Biochemist: The target is ribosome-binding factor A from the Patescibacteria group. Its sequence, possibly just one domain, is: MFSRIDRLNELLKREIGEILLKEEDFDRDILVTITEVDVSGDLSEAKVFVSVMPANRRQEIMRSLNSDIYEIQKMLDRKLNIKKVPKIIFYEEKRVEEAGRIEELISKIHKDDS

The starting nanobody, numbered sequentially along its chain, is: QVQLVESGGGSVQAGGSLRLSCAASGVTSGIYRMGWFRQAPGKQREFVAAIRLKRDSIYYADSVKGRFTITRDNAKNTMYLQMDSLKPEDTAVYYCNAKQKRPGGPLQDYWGQGTQVTVSS

Here is the predicted structure of the unmutated complex.
């Protein structure tokens, strides 16, 4: 069993989520969630997938996160007790939209079962 | 609706000091982060320093830590960047930045026009 990368993914997901909750001042009706962290094989970088609801605020939120990325990285570096913290990169998460389309398609299939 | 005006740039010899100012005016309630960025010719804009106002947390880029000091004058809505032990590598246009979030409004990101800092060897 190899779980070092899996453990780091989960640690980063938790710690970045906490940083965003404490330090970013988003509207109460905007839900910003870290859905996945994908650390590179050489541990130098981490893709951080961010879900933003509602979708029409996504670009605004992503711009804000990217403009804060150096500060967020420094907060993460201070919070973690490891020698080298991967460089984080924020990406949009769109799987919620895709899941909704799949559910719509499944609903159509069930209607036709009759 | 926030205006940022930088001042204090100029030319100095290596080892010298400069103090930049960034004055914020207009509708300033809801500003939660102020910072300094810089851009050297042919390079991307890079982070220098920031202060987050909720907890007065201060962050520096590694390249300036120990040499630059960010401070605020709450009464004047003014942020300062004291730059000591300046190096030719610090030569750039320095930009002030502010982030604002007002209830019910979008996140707003404001930039000044920049002030030139030139450090001669």
């Amino acid at each position: 069993m190899f779980s070092r990368i899996d453990r780091l993914n989960e640690l980063l997901k938790r710690e970045i989520g906490e940083i965003l909750l404490k330090e970013e001042d988003f509207d109460r009706d905007i839900l910003v969630t870290i859905t996945e962290v994908d650390v590179s094989g050489d541990l130098s970088e981490a893709k951080v997938f961010v879900s933003v609801m509602p979708a029409n605020r996504r670009q605004e939120i992503m711009r804000s996160l990217n403009s804060d990325i150096y500060e967020i990285q420094k907060m993460l570096d201070r919070k973690l007790n490891i020698k080298k913290v991967p460089k984080i990169i924020f990406y949009e998460e769109k799987r919620v939209e895709e899941a909704g389309r799949i559910e719509e398609l499944i609903s159509k299939i069930h209607k036709d079962d009759s | 609706q926030v205006q940022l005006v930088e001042s204090g740039g100029g030319s100095v010899q290596a080892g010298g000091s400069l103090r930049l100012s960034c004055a914020a005016s207009g509708v300033t309630s809801g500003i939660y982060r102020m910072g300094w960025f810089r851009q050297a010719p042919g390079k991307q804009r890079e982070f220098v320093a920031a202060i987050r106002l909720k907890r007065d947390s201060i962050y520096y880029a590694d390249s300036v830590k120990g040499r630059f000091t960010i401070t605020r004058d709450n009464a004047k809505n003014t942020m300062y960047l004291q730059m000591d032990s300046l190096k030719p590598e610090d030569t750039a246009v320095y930009y002030c930045n502010a982030k604002q979030k007002r209830p019910g409004g979008p996140l707003q990101d404001y930039w000044g026009q920049g002030t030139q800092v030139t450090v001669s060897s």

Where does it sit?

Structural biologist: Across an acidic stretch of the target, E23 to D27, and a helical surface running from R57 to R78. All structures and changes in binding here are computed, not measured. Each round mutates the template, the best nanobody so far, and is compared with it.

Biochemist: What happens with Y32->G, R33->M, R52->T and I58->L?

Structural biologist: Predicted binding is much weaker, with no reliable pose. In the template, R33 in CDR1 and R52 in CDR2 both form salt bridges to target D68 and E71, and R52 also reaches E24. Small or neutral replacements would leave those acids without partners, a plausible cause.

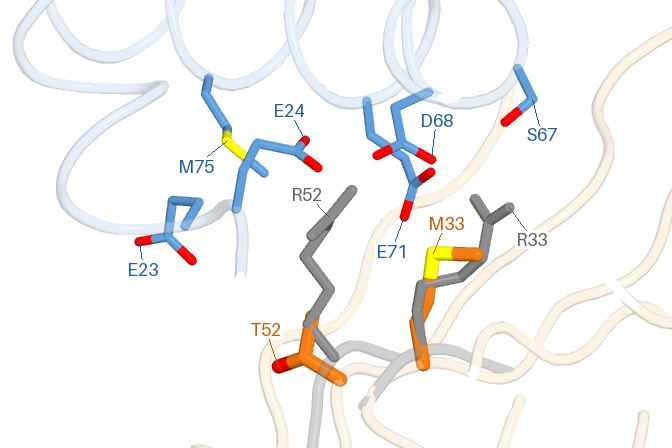
R52->T and R33->M overlaid on the template's pose near target E24, D68 and E71, with old side chains gray, new ones orange and target residues blue. In every panel, a dashed line is a polar contact in that particular model; the description keeps to bonds found in a majority of the models.

Biochemist: And I58->L, Y59->W, G104->A and P106->V?

Structural biologist: That comes out far behind in the prediction, and its placement is uncertain. Y59 in CDR2 rests on target E71, M75 and R78, where tryptophan may be too bulky. The other three positions only graze the target.

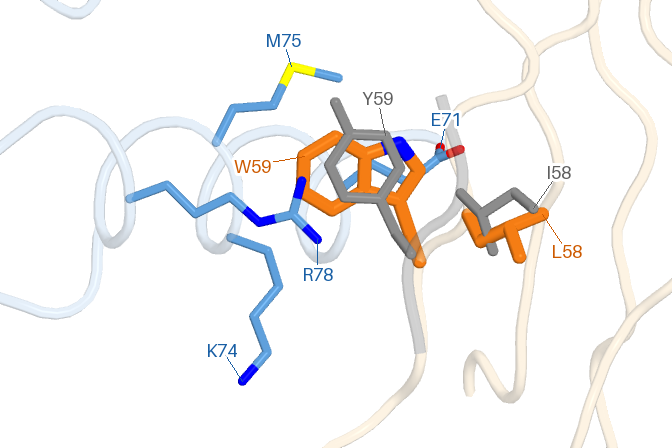
Y59->W and I58->L beside target E71, K74, M75 and R78.

Biochemist: How about Y32->I, R33->Y, R55->F and Y59->R?

Structural biologist: It is predicted to bind far worse, without a dependable pose. The mutations remove R33's salt bridges, R55's bridge to target E23, and the ring that Y32 lays against target D25. Their separate costs are unknown.

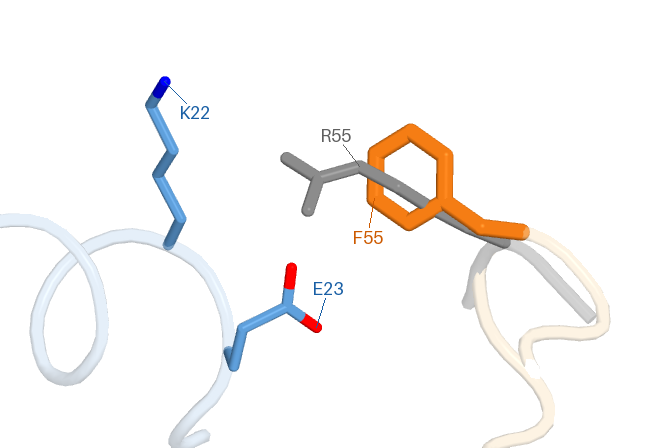
R55->F overlaid on the template's pose near target K22 and E23.

Biochemist: What do Y32->A, K99->T, G105->N and P106->K do?

Structural biologist: They are expected to reduce affinity sharply, and no convincing complex emerges. K99 in CDR3 hydrogen-bonds to target S64 and S67 and pairs with D68. Threonine, short and uncharged, probably cannot do all that.

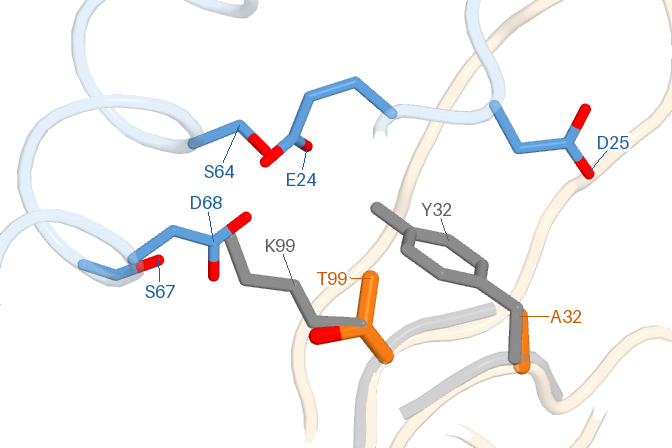
K99->T and Y32->A overlaid on the template's pose near target D25, S64, S67 and D68.

Biochemist: Next, R55->N, Y59->N, P106->N and L107->F?

Structural biologist: Predicted binding is reduced, and the pose is unresolved. L107 in CDR3 lies against target F26 and E60, a spot phenylalanine might crowd. The nanobody also gives up Y59's ring and R55's charge.

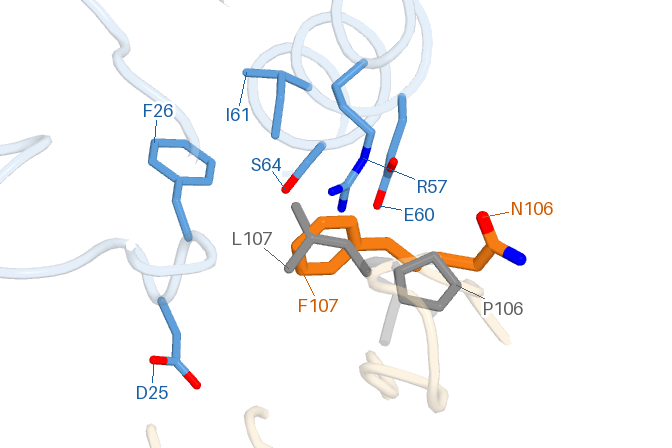
L107->F and P106->N near target F26, R57, E60 and S64.

Biochemist: What about A50->Y with R55->I?

Structural biologist: The pair falls far behind in the prediction, with no trustworthy pose. Little A50 in CDR2 sits directly against target E71, so tyrosine may not fit, while isoleucine cannot form the salt bridge to target E23.

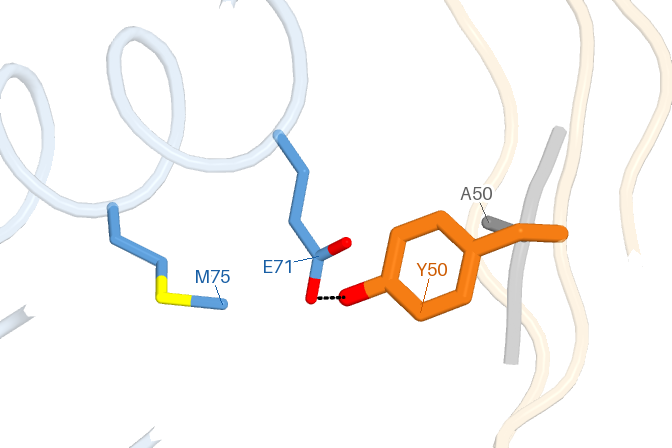
A50->Y beside target E71 and M75.

Biochemist: And R55->K, Y59->W, K99->D and G104->A?

Structural biologist: Predicted binding is far weaker, and the docking is uncertain. Aspartate at 99 would face target D68, presumably turning attraction into repulsion, though the tryptophan at 59 could contribute too.

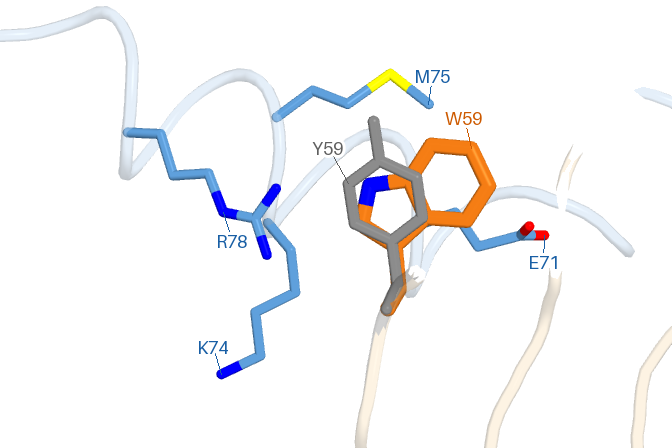
Y59->W overlaid on the template's pose near target E71, K74, M75 and R78.

Biochemist: How does R52->Y with D109->E fare?

Structural biologist: It is predicted to bind much worse and finds no clear pose. Tyrosine cannot reproduce R52's three salt bridges and may not replace its hydrogen bond to the backbone of target E23. D109 in CDR3 only brushes target S67, making position 52 the likelier cause.

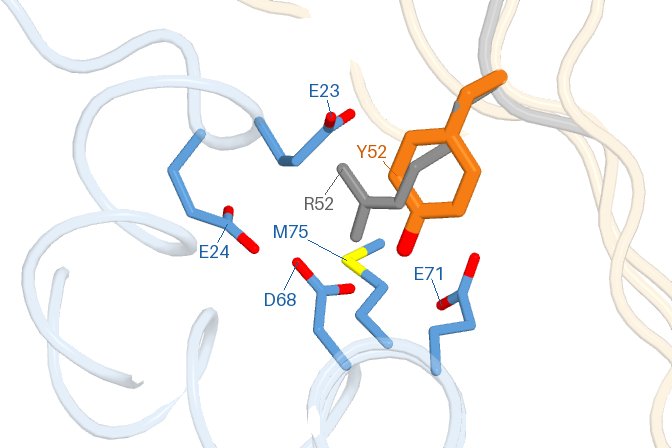
R52->Y overlaid on the template's pose near target E23, E24, D68 and E71.

Biochemist: And R33->I with Y59->L?

Structural biologist: A large drop in affinity is expected, with the pose in doubt. Both of the original side chains touch target E71. Branched hydrocarbons offer that acid no charge, and probably cover less of target M75 than the tyrosine ring does.

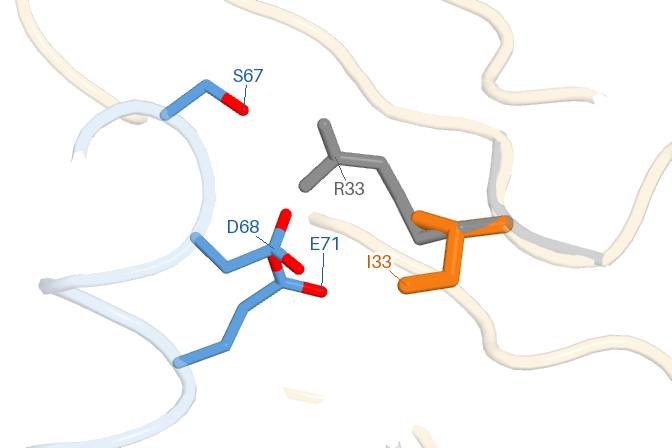
R33->I overlaid on the template's pose near target S67, D68 and E71.

Biochemist: What of R52->H and I58->W?

Structural biologist: Predicted binding is weaker, with no settled arrangement. Histidine is shorter than arginine and mostly neutral, so it probably serves the target's acids poorly. Tryptophan adds bulk where I58 only skims target R78.

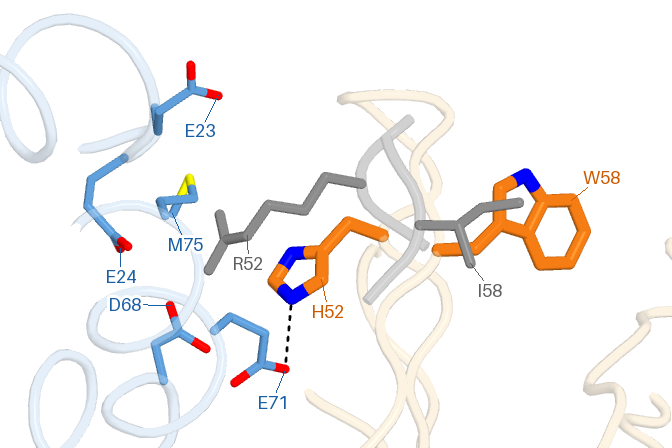
R52->H and I58->W, with target E23, E24, D68, E71 and M75.

Biochemist: Then Y59->R and K99->L?

Structural biologist: That variant is far behind in the prediction and cannot be placed reliably. Leucine lacks K99's charge and hydrogen-bonding tip, and arginine at 59 would lie near target K74 and R78, which may repel it.

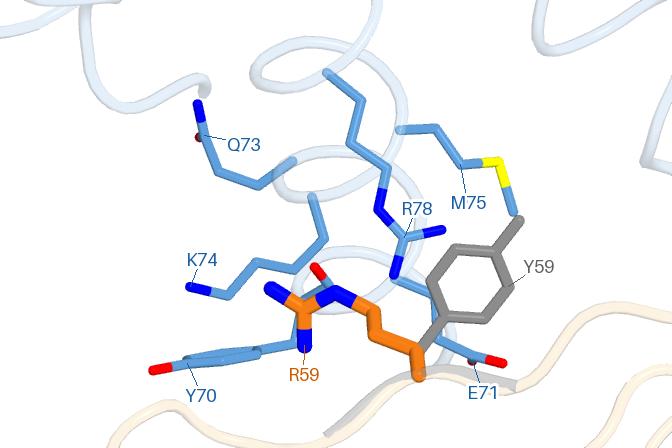
Y59->R overlaid on the template's pose near target E71, K74, M75 and R78.

Biochemist: What about R33->Y, K54->A, G104->M and D109->Q?

Structural biologist: Predicted binding is greatly reduced, and the pose is unclear. Of these four positions, only R33 has substantial contacts in the template, so losing its bridges to target D68 and E71 is the simplest reading.

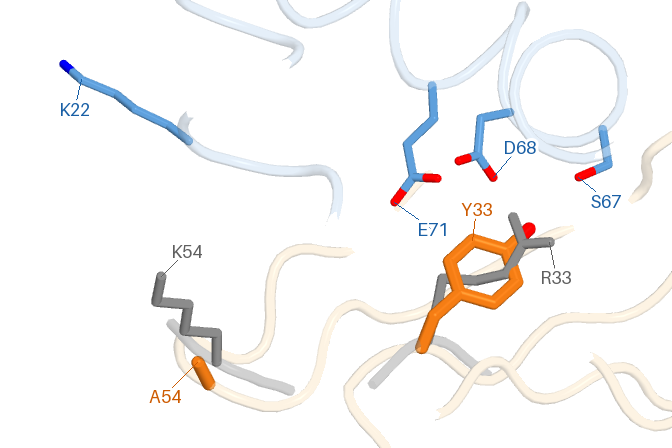
R33->Y and K54->A near target K22, D68 and E71.

Biochemist: And L107->I with D109->E?

Structural biologist: This is predicted to bind far better and becomes the template. I107 keeps the packing on target F26 and the backbone hydrogen bond to E60, while its other packing shifts from E60 to S64. E109, one carbon longer than aspartate, now hydrogen-bonds to target S67, as K99 loses its own bond there and its packing on target D68. A closer fit of CDR3 may explain the gain, but neither mutation is tested alone.

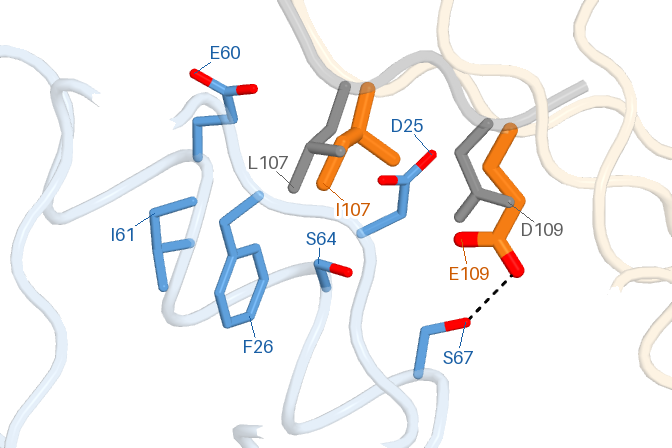
L107->I and D109->E beside target F26, E60, S64 and S67.

Biochemist: On that template, R33->Y and R52->P?

Structural biologist: Predicted binding is much weaker, with no credible pose. Both arginines bridging to target D68 and E71 disappear, along with R33's hydrogen bond to the backbone of target S67. Proline might also distort CDR2.

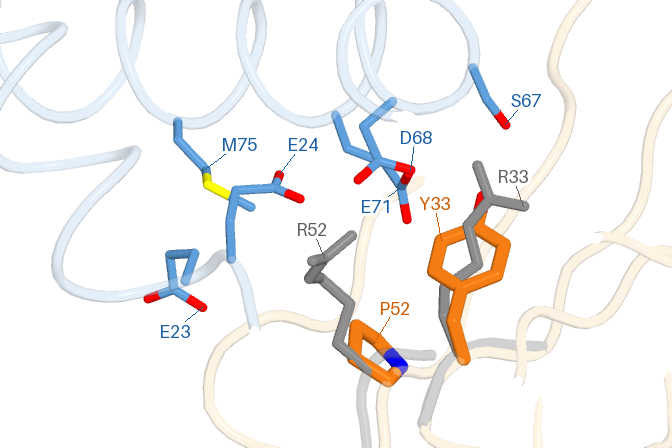
R52->P and R33->Y overlaid on the template's pose near target E24, S67, D68 and E71.

Biochemist: How about R33->L, R55->K, G105->R and E109->Y?

Structural biologist: They are expected to reduce affinity greatly, and the placement is doubtful. R33 and E109 both hydrogen-bond to target S67 in the template, so these mutations threaten that link as well as removing R33's salt bridges.

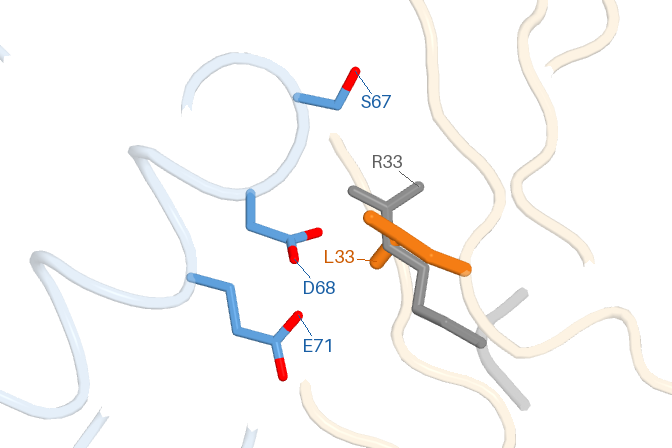
R33->L near target S67, D68 and E71.

Biochemist: And M34->E, R52->W, R55->E and G104->N?

Structural biologist: Predicted binding is improved, and all four carry forward into the template. W52 trades arginine's salt bridges for broad packing on target E23, E24, D68, E71 and M75, plus a hydrogen bond to E71. Its large ring may cover this surface as the smaller replacements could not. E55 rests on target K22 and E23, giving up the bridge to E23 but removing a positive charge beside K22. N104 makes a backbone hydrogen bond to target D27, while E34 has no steady contact.

Elsewhere, the nanobody's K54, S57 and K99 gain hydrogen bonds to target E24, E23 and S67, respectively. R33 and D62 each lose one, and A50 no longer touches target E71. No single mutation can take the credit.

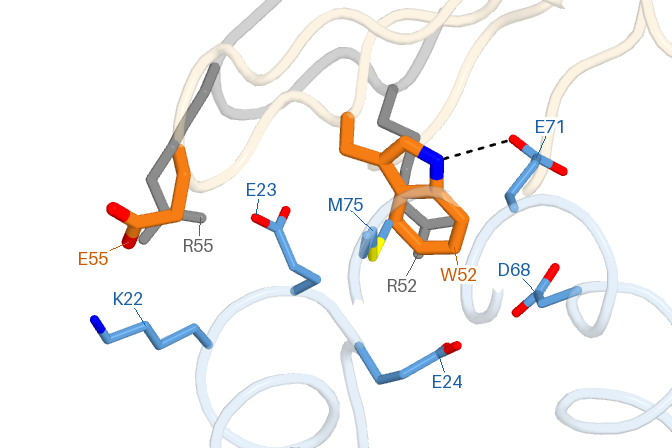
R52->W and R55->E among target K22, E23, E24, D68, E71 and M75.

Biochemist: What do K101->R and N104->S do?

Structural biologist: The variant comes out far behind in the prediction, without a secure pose. K101 in CDR3 pairs with target D27 but sits close to the positive R57, where arginine may fit badly. N104 bonds through its backbone, which serine shares, so the contacts do not readily explain a loss this large.

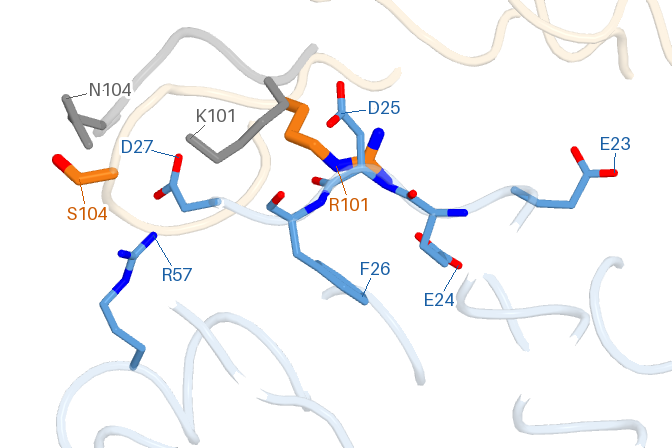
K101->R and N104->S overlaid on the template's pose near target D25, D27 and R57.

Biochemist: And Y32->K with K101->G?

Structural biologist: It is predicted to bind far worse. K32 still lies against target D25, but G101 scarcely reaches it and loses the salt bridge to target D27. Despite a few gains elsewhere, W52 and K54 lose their contacts with target E24, and E55 leaves target K22 while sitting close to the like-charged E23. The hold on the acidic loop seems to loosen.

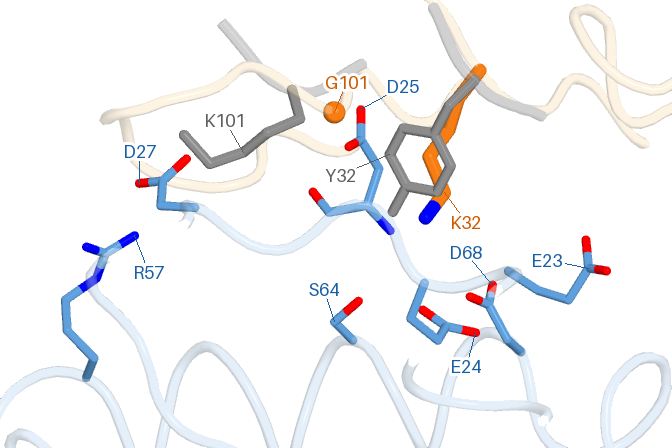
Y32->K and K101->G near target E24, D25, D27 and R57.

Biochemist: Which design is best overall?

Structural biologist: The one carrying M34->E, R52->W, R55->E, G104->N, L107->I and D109->E. Its predicted binding is much stronger than the starting nanobody's, and its interface is confidently modelled.

Its sequence is: QVQLVESGGGSVQAGGSLRLSCAASGVTSGIYREGWFRQAPGKQREFVAAIWLKEDSIYYADSVKGRFTITRDNAKNTMYLQMDSLKPEDTAVYYCNAKQKRPNGPIQEYWGQGTQVTVSS

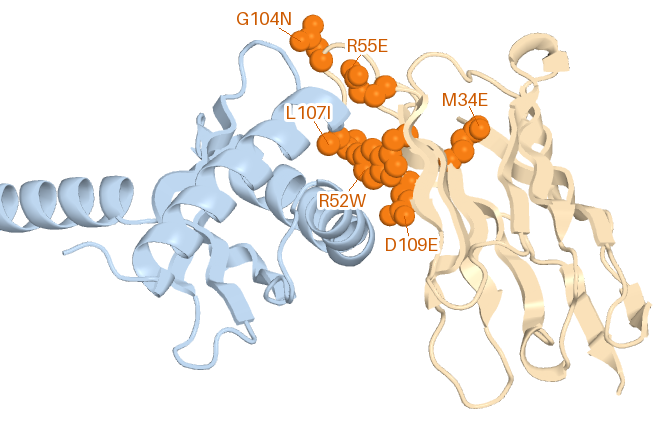
The final complex, with the target pale blue, the nanobody pale orange and side chains that differ from the start as orange spheres.

Biochemist: So what does this target want from a binder?

Structural biologist: The predictions favor positive side chains placed against its acids: nanobody R33 at target E71, K99 at D68 and K101 at D27. In return, framework D62 pairs with target K74. They also favor broad rings, with W52 spanning the acids and target M75, Y59 along the helix, Y32 on target D25 and framework F47 on target Y70. A branched hydrophobic residue, I107, suits target F26. Glutamate at 55, asparagine at 104 and glutamate at 109 accompany the gains, though E109's bond to target S67 does not persist in the final model.

The predictions argue against removing the charges at 33, 99 or 101, replacing Y59, adding bulk at 50, or putting threonine, proline, histidine or tyrosine at 52. Since every round combines mutations, each preference is an inference.